Student: What is the target, and what is its site like?

Tutor: It is CutA1, a divalent ion tolerance protein from Actinomycetes. The site spans helices, strands and loops, mixing aromatic and polar side chains. Every structure and outcome here is a computed prediction, untested by experiment.

Student: The target sequence is: MGGQPDVCEIAITAPSVQWMDDFVRELIAEKLVAAVHLFEPVRSIYRWNGVVREEVEIRAAFHTRASLAPHVLERLHATHPFQVPGMVVLPIEGGNPDYLAWIYSETQGSD

The starting binder, a nanobody numbered sequentially along its chain, is: EVQLVESGGGLVQPGGSLRLSCAASRFIFSYYQMYWVRQAPGKGLEWVSEINAEGDITKYPDSVKGRFTISRDNAKNTLYLQMNSLRPEDTAVYYCAAGGGYGGDDDDPFGLKYRGQGTLVTVSS

The two are predicted to dock like this:
Amino acid sequence: MGGQPDVCEIAITAPSVQWMDDFVRELIAEKLVAAVHLFEPVRSIYRWNGVVREEVEIRAAFHTRASLAPHVLERLHATHPFQVPGMVVLPIEGGNPDYLAWIYSETQGSD
Amino acid sequence: EVQLVESGGGLVQPGGSLRLSCAASRFIFSYYQMYWVRQAPGKGLEWVSEINAEGDITKYPDSVKGRFTISRDNAKNTLYLQMNSLRPEDTAVYYCAAGGGYGGDDDDPFGLKYRGQGTLVTVSS
Repeated sequence: MGGQPDVCEIAITAPSVQWMDDFVRELIAEKLVAAVHLFEPVRSIYRWNGVVREEVEIRAAFHTRASLAPHVLERLHATHPFQVPGMVVLPIEGGNPDYLAWIYSETQGSD
Repeated sequence: EVQLVESGGGLVQPGGSLRLSCAASRFIFSYYQMYWVRQAPGKGLEWVSEINAEGDITKYPDSVKGRFTISRDNAKNTLYLQMNSLRPEDTAVYYCAAGGGYGGDDDDPFGLKYRGQGTLVTVSS
């Protein structure tokens, strides 16, 4: 029985602390996300053009409505310094109901 | 539009030094990983140096490690390459570039979003 809001965690990485700070604050101010958890810099290891590469990136986890994830993606593509920005959407299957309801109260809805 | 303008190239004898500069404008320089890449006559692009957005992590291929130093001044929107102990095989057009990350192809093997017009470095007796 689905008594919980349809919310998600969005994971984004970027090469710049300043870009991430600016992006986070813009999204919160526009109510595209409710909250953001910023991590210590992470090692990013991946294959590209047949070569394993390693970079240092900034990772952030955003909490928002599932319906707003496409809007976050649009904003990401408009400003992100990489040609192919890393973004994944993780459905939230449950949690503290008061927190999940707060995400709805702090994000754009069916106004 | 984004502008990256390289300067400081020229003719130098083997063992000599040059310092390249790249003036960046019309984008937020501090958001970007920056690169020096080069193209020798008749060759493809070769990665020469990389520096993260904050300027505290640098990377070099073995061919230039210990001889070249990349740096940046985010307050002046400027990227630098100090080239020491230059060799004839360092002769190339050197390009300042921004971007990186995933996704590249034969024309842009490093996924670069922006690249300057280049400055020629010739190392010859």

Does p.Tyr31Phe in CDR1 give it better affinity?

Tutor: No, poorer predicted affinity. The swap removes a hydroxyl, but neither version has a reliable pose to explain the loss. The start remains the reference, our best design so far.

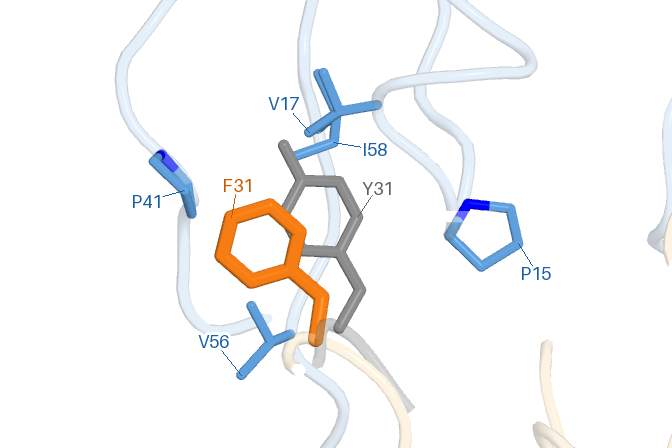
The p.Tyr31Phe swap overlaid near target Pro15 and Val56, with the old side chain gray, the new orange and the target blue. Throughout, dashed lines are the polar contacts of just the one model drawn; the discussion ignores those that don't recur across predictions.

Student: Would ordering p.Ile57Arg in CDR2 give me a better binder?

Tutor: No, an equivalent one is predicted. Arginine rests against target Val56 without evident benefit, so isoleucine stays.

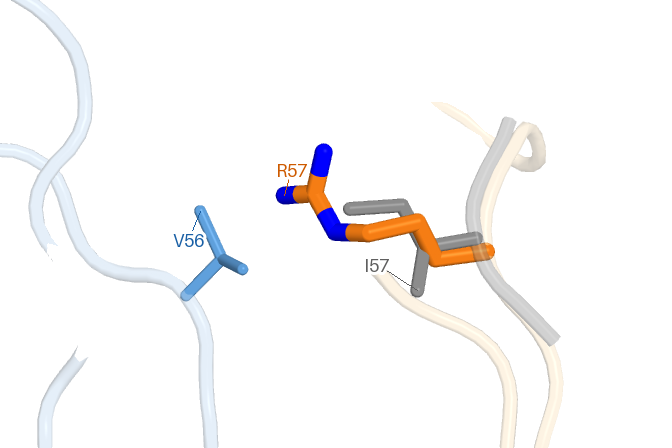
The p.Ile57Arg swap beside target Val56.

Student: Is p.Gly99Glu in CDR3 deleterious?

Tutor: Yes, it is modelled as deleterious. It adds bulk and charge, but without a dependable pose the cause is unclear.

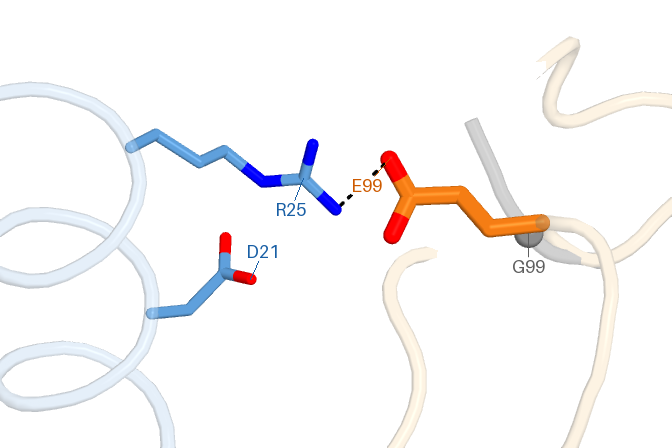
An overlay of p.Gly99Glu with target Asp21 and Arg25.

Student: Does p.Lys113Ser in CDR3 improve affinity?

Tutor: No, computed affinity is about equal, and placement remains uncertain. Lysine stays.

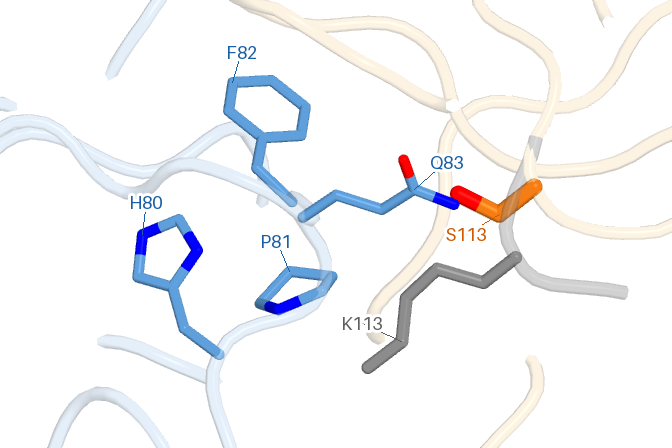
The p.Lys113Ser swap with target His80 through Gln83.

Student: Would p.Gly101Val in CDR3 make a better binder?

Tutor: No, a worse one is expected. Valine may restrict the loop, though neither pose is trustworthy.

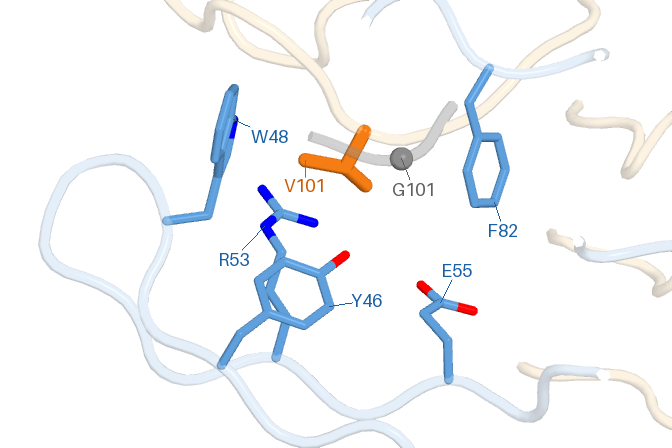
The p.Gly101Val swap with target Tyr46, Trp48 and Phe82.

Student: Is p.Tyr31Met with p.Lys59His in CDR2 deleterious?

Tutor: Yes, in the prediction. The binder gives up a phenol ring and a positive charge, but with no settled pose and both changed together, I cannot divide the blame.

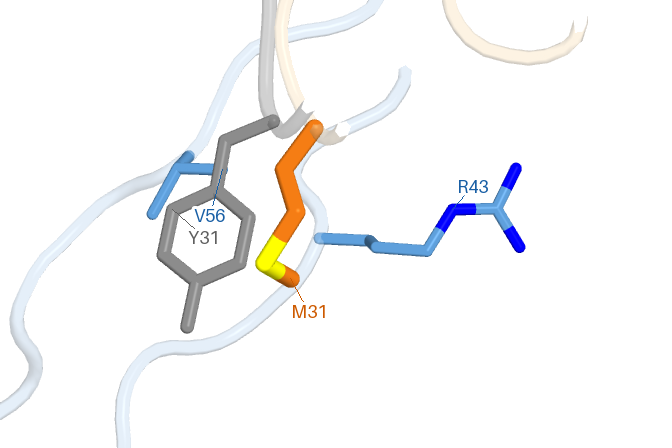
An overlay of p.Tyr31Met with target Arg43 and Val56.

Student: Does p.Gly104Leu in CDR3 give better affinity than the reference?

Tutor: Yes, better predicted affinity, making this the new reference. A credible pose now appears, with leucine against target Gln83 and Val84 and a backbone hydrogen bond to that glutamine. It plausibly supplies a nonpolar anchor that glycine cannot.

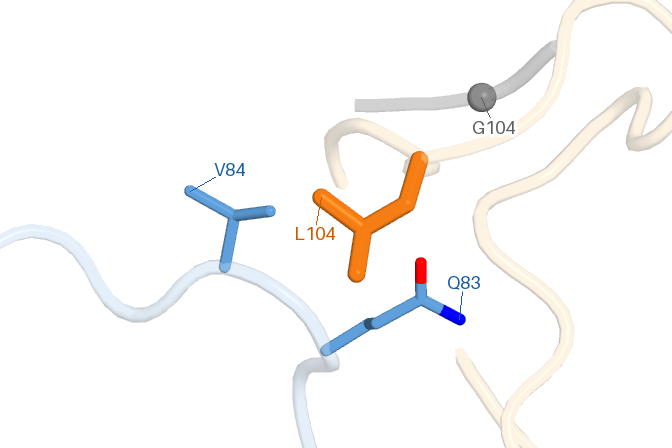
An overlay of p.Gly104Leu with target Gln83 and Val84.

Student: Would ordering p.Leu112Asp in CDR3 get me a better binder?

Tutor: No, a predicted equivalent, so leucine stays. Both residues make a backbone hydrogen bond to target Gln83, which may explain the tolerance. Binder Asp106 and Phe110 lose contact with target Asn49 and Arg53, respectively, at no apparent cost.

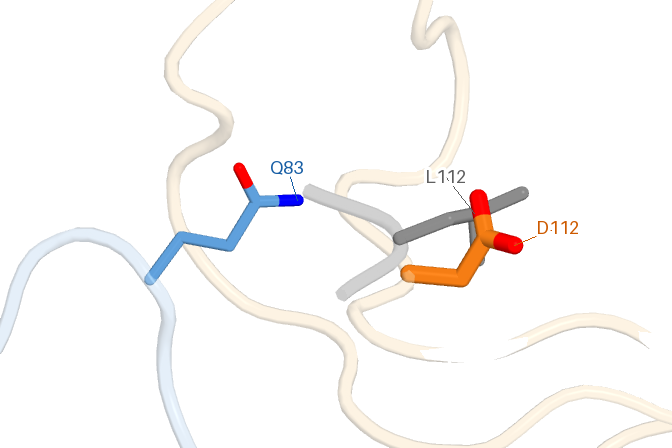
The p.Leu112Asp swap beside target Gln83.

Student: Is p.Tyr102Arg in CDR3 deleterious?

Tutor: No, it is predicted to be advantageous, and is kept. Like tyrosine, arginine lies against target Tyr46, Trp48 and Val84, although binder Leu104 loses its backbone hydrogen bond. A positive charge may suit those aromatic rings, but the contacts alone do not explain the gain.

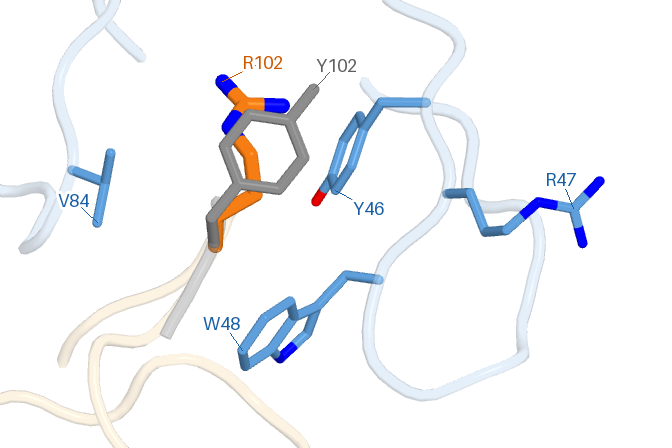
The p.Tyr102Arg swap with target Tyr46, Trp48 and Val84.

Student: Does neighboring p.Gly103Val improve affinity?

Tutor: No, modelled affinity is far poorer. Glycine only grazes target Trp48, Gln83 and Val84, yet with valine the pose becomes unreliable. The loop may need glycine's small size or backbone freedom.

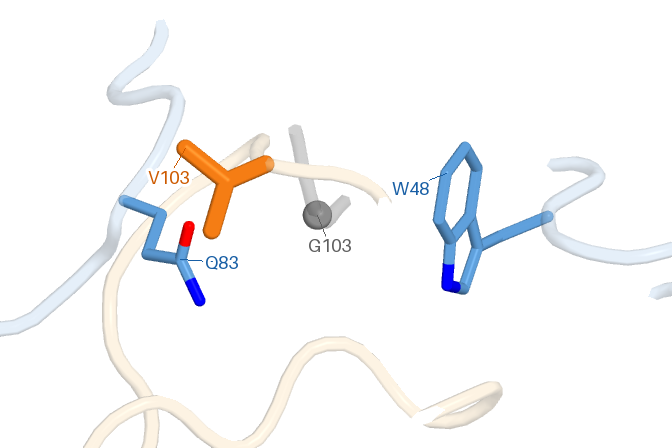
The p.Gly103Val swap laid onto the earlier pose, with target Trp48 and Gln83.

Student: Would p.Arg102Tyr with p.Pro109Asp, both in CDR3, make a better binder?

Tutor: No, a worse one is predicted. Tyrosine hydrogen-bonds to target Ser44 and Glu57 and trades target Trp48 for Phe82. Aspartate loses proline's backbone bond to target Arg53. Binder Asp108 and Gly111 also lose backbone bonds, while Phe110 gains one. The reversion undoes an earlier gain, so aspartate's share is unknown.

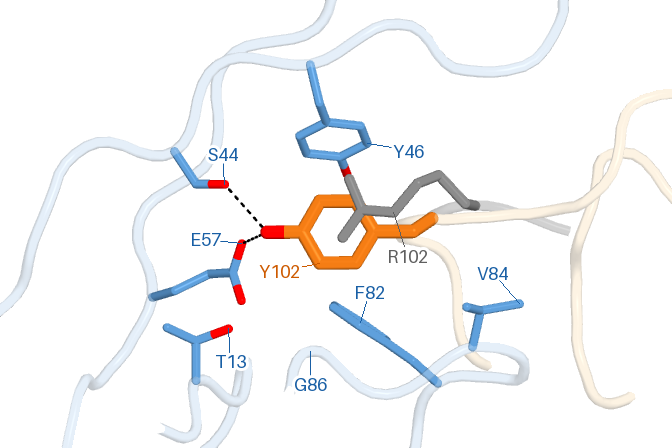
The p.Arg102Tyr swap with target Ser44, Tyr46, Glu57 and Phe82.

Student: Is p.Gln33Met in CDR1 deleterious?

Tutor: No, it is computed to be advantageous and joins the reference. Glutamine contacts target Pro15, while methionine also reaches target Glu55 and Phe82. Its flexible, nonpolar chain probably fits better between the proline and phenylalanine rings.

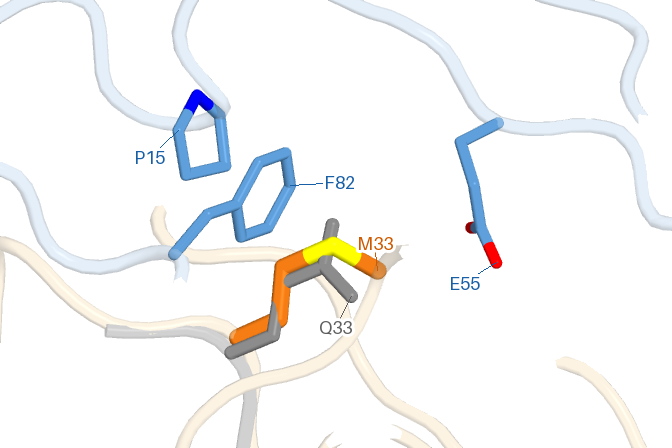
The p.Gln33Met swap with target Pro15, Glu55 and Phe82.

Student: Do p.Ile28Thr in CDR1 and p.Asp108Trp in CDR3 together improve affinity?

Tutor: Yes, predicted affinity is better, and both carry forward. Binder position 28 has no lasting contact either way. Tryptophan gives up aspartate's hydrogen bond to target Gln83 and merely brushes target Trp48 and Asn49. Binder Leu104 regains its backbone bond to target Gln83 as Gly111 loses its own, and binder Lys59 loses a salt bridge to target Glu55. This does not clearly explain the gain, and neither swap can be credited alone.

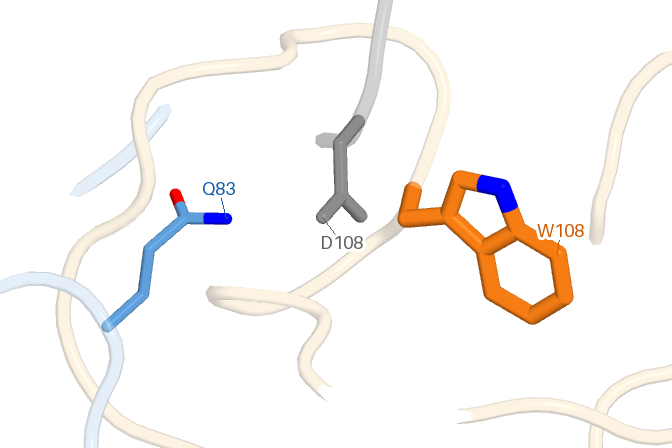
The p.Asp108Trp swap with target Gln83.

Student: Would ordering p.Ala53Asn in CDR2 give me a better binder?

Tutor: No, a worse one is expected. Both residues touch target Ser16, but binder Glu54 and Ile57 let go of target Val17 and Val56. Asparagine may displace CDR2, outweighing new CDR3 contacts with target Trp48.

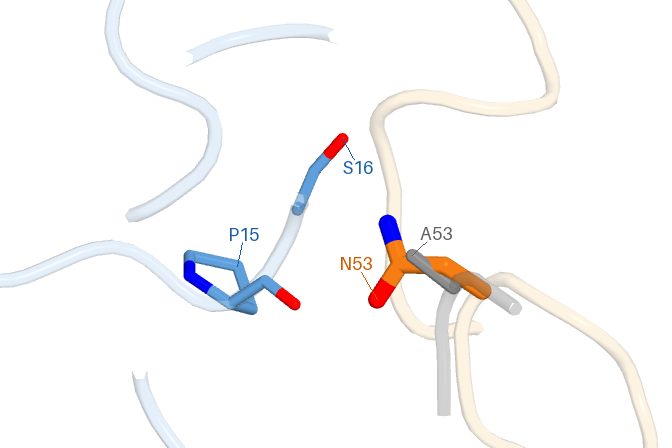
The p.Ala53Asn swap beside target Pro15 and Ser16.

Student: Is p.Ala53Leu with p.Gly101Tyr deleterious?

Tutor: Yes, severely so in the prediction. In the reference, alanine meets target Ser16 and glycine skims target Tyr46, Trp48, Glu55 and Phe82. Enlarging both leaves no reliable pose, perhaps through crowding at either spot.

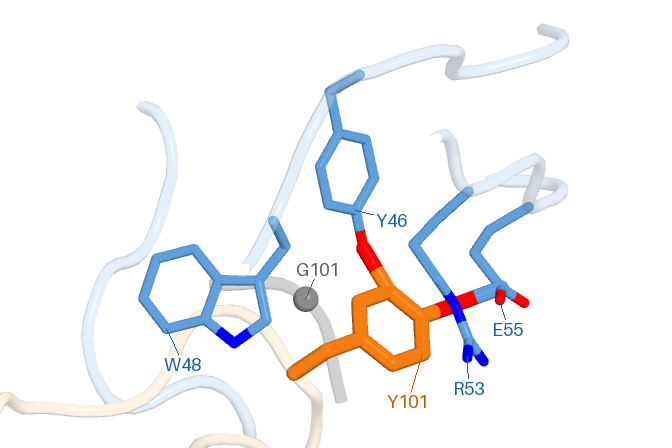
The p.Gly101Tyr swap with target Tyr46, Trp48 and Glu55.

Student: Does p.Tyr31Asp give better affinity?

Tutor: No, poorer computed affinity. Tyrosine lies along target Gln18, Trp19 and Asp22, hydrogen-bonding to the last. Aspartate keeps only the tryptophan contact, and target Asp22 may repel it. Gains elsewhere, including a salt bridge from binder Glu50 to target Arg53, do not compensate.

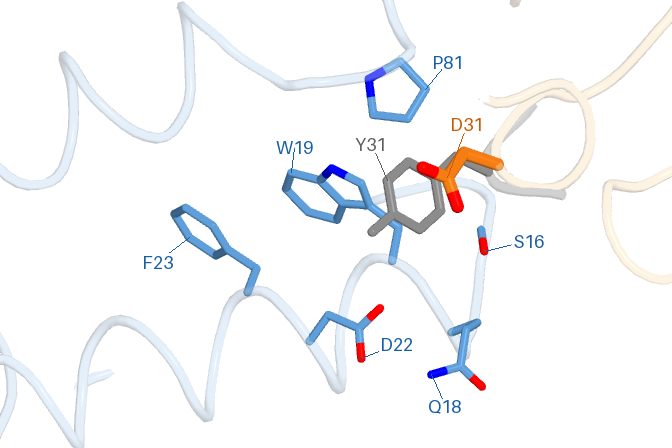
The p.Tyr31Asp swap with target Gln18, Trp19 and Asp22.

Student: Would p.Ala53Pro make a better binder?

Tutor: No, a modelled equivalent, so alanine stays. Proline keeps target Ser16 and adds Pro15, but binder Met33 loses target Glu55 and Phe82, and binder Glu54 loses its hydrogen bond to target Val17. These changes may cancel.

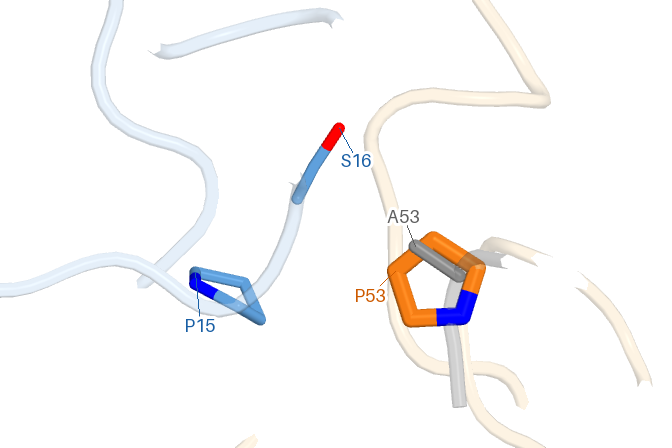
The p.Ala53Pro swap beside target Pro15 and Ser16.

Student: Is p.Asp105Thr in CDR3 deleterious?

Tutor: Yes, it is predicted to be strongly deleterious. Aspartate lightly touches target Trp48 and Gln83, and threonine is just as loosely placed by Gln83 and Val84. However, binder Leu104 and Lys113 lose packing against target Gln83 and Pro81, and binder Pro109 loses its backbone bond to target Arg53, which instead pairs with binder Glu50. Aspartate may help hold the loop's shape.

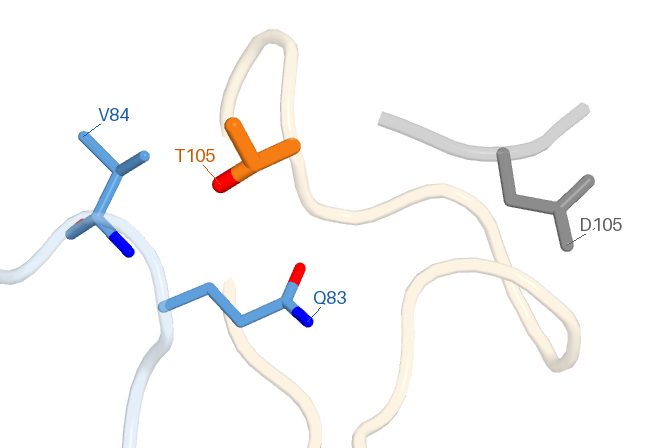
An overlay of p.Asp105Thr with target Gln83 and Val84.

Student: Does p.Tyr31Arg improve on the reference's affinity?

Tutor: No, predicted affinity is far poorer, with no dependable pose. Although arginine could in principle pair with target Asp22, charge seems no substitute for tyrosine's ring and hydroxyl along that helix.

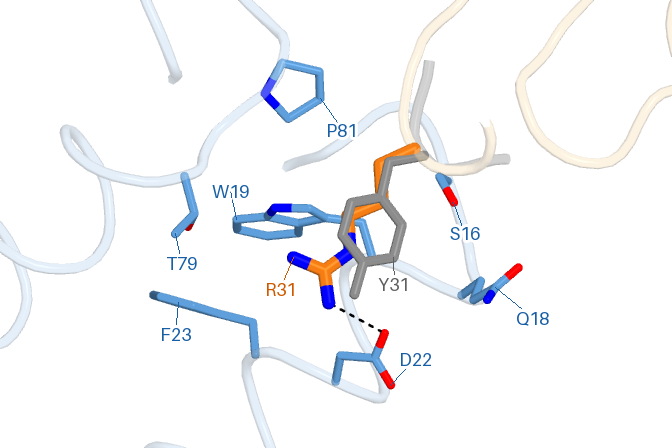
The p.Tyr31Arg swap with target Gln18, Trp19 and Asp22.

Student: Which design is best overall?

Tutor: The one carrying p.Ile28Thr, p.Gln33Met, p.Tyr102Arg, p.Gly104Leu and p.Asp108Trp. It is predicted to bind far better than the start, with moderate confidence in its interface.

Its sequence is: EVQLVESGGGLVQPGGSLRLSCAASRFTFSYYMMYWVRQAPGKGLEWVSEINAEGDITKYPDSVKGRFTISRDNAKNTLYLQMNSLRPEDTAVYYCAAGGGRGLDDDWPFGLKYRGQGTLVTVSS

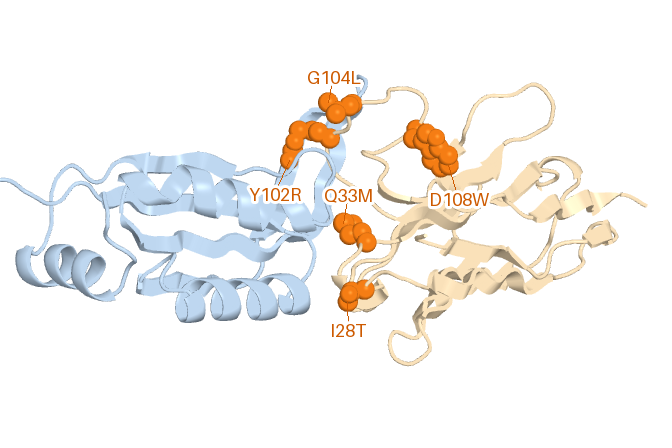
The final complex, with the target pale blue, the binder pale orange and the changed side chains as orange spheres.

Student: So what does this target want from a binder?

Tutor: In CDR3, the predictions favor arginine at 102 against target Tyr46 and Trp48, and nonpolar leucine at 104 against target Gln83 and Val84, supported by backbone bonds from binder positions 109 and 112. In CDR1, they favor flexible methionine at 33 by target Pro15 and Phe82, and tyrosine at 31, offering both a ring and a hydroxyl to the helix bearing target Trp19 and Asp22. In CDR2, position 53 suits compact alanine or proline.

They also favor keeping binder Gly101, Gly103 and Asp105, however little these touch the target. Avoid enlarging those glycines, putting threonine at 105 or asparagine at 53, and replacing binder Tyr31, particularly with arginine.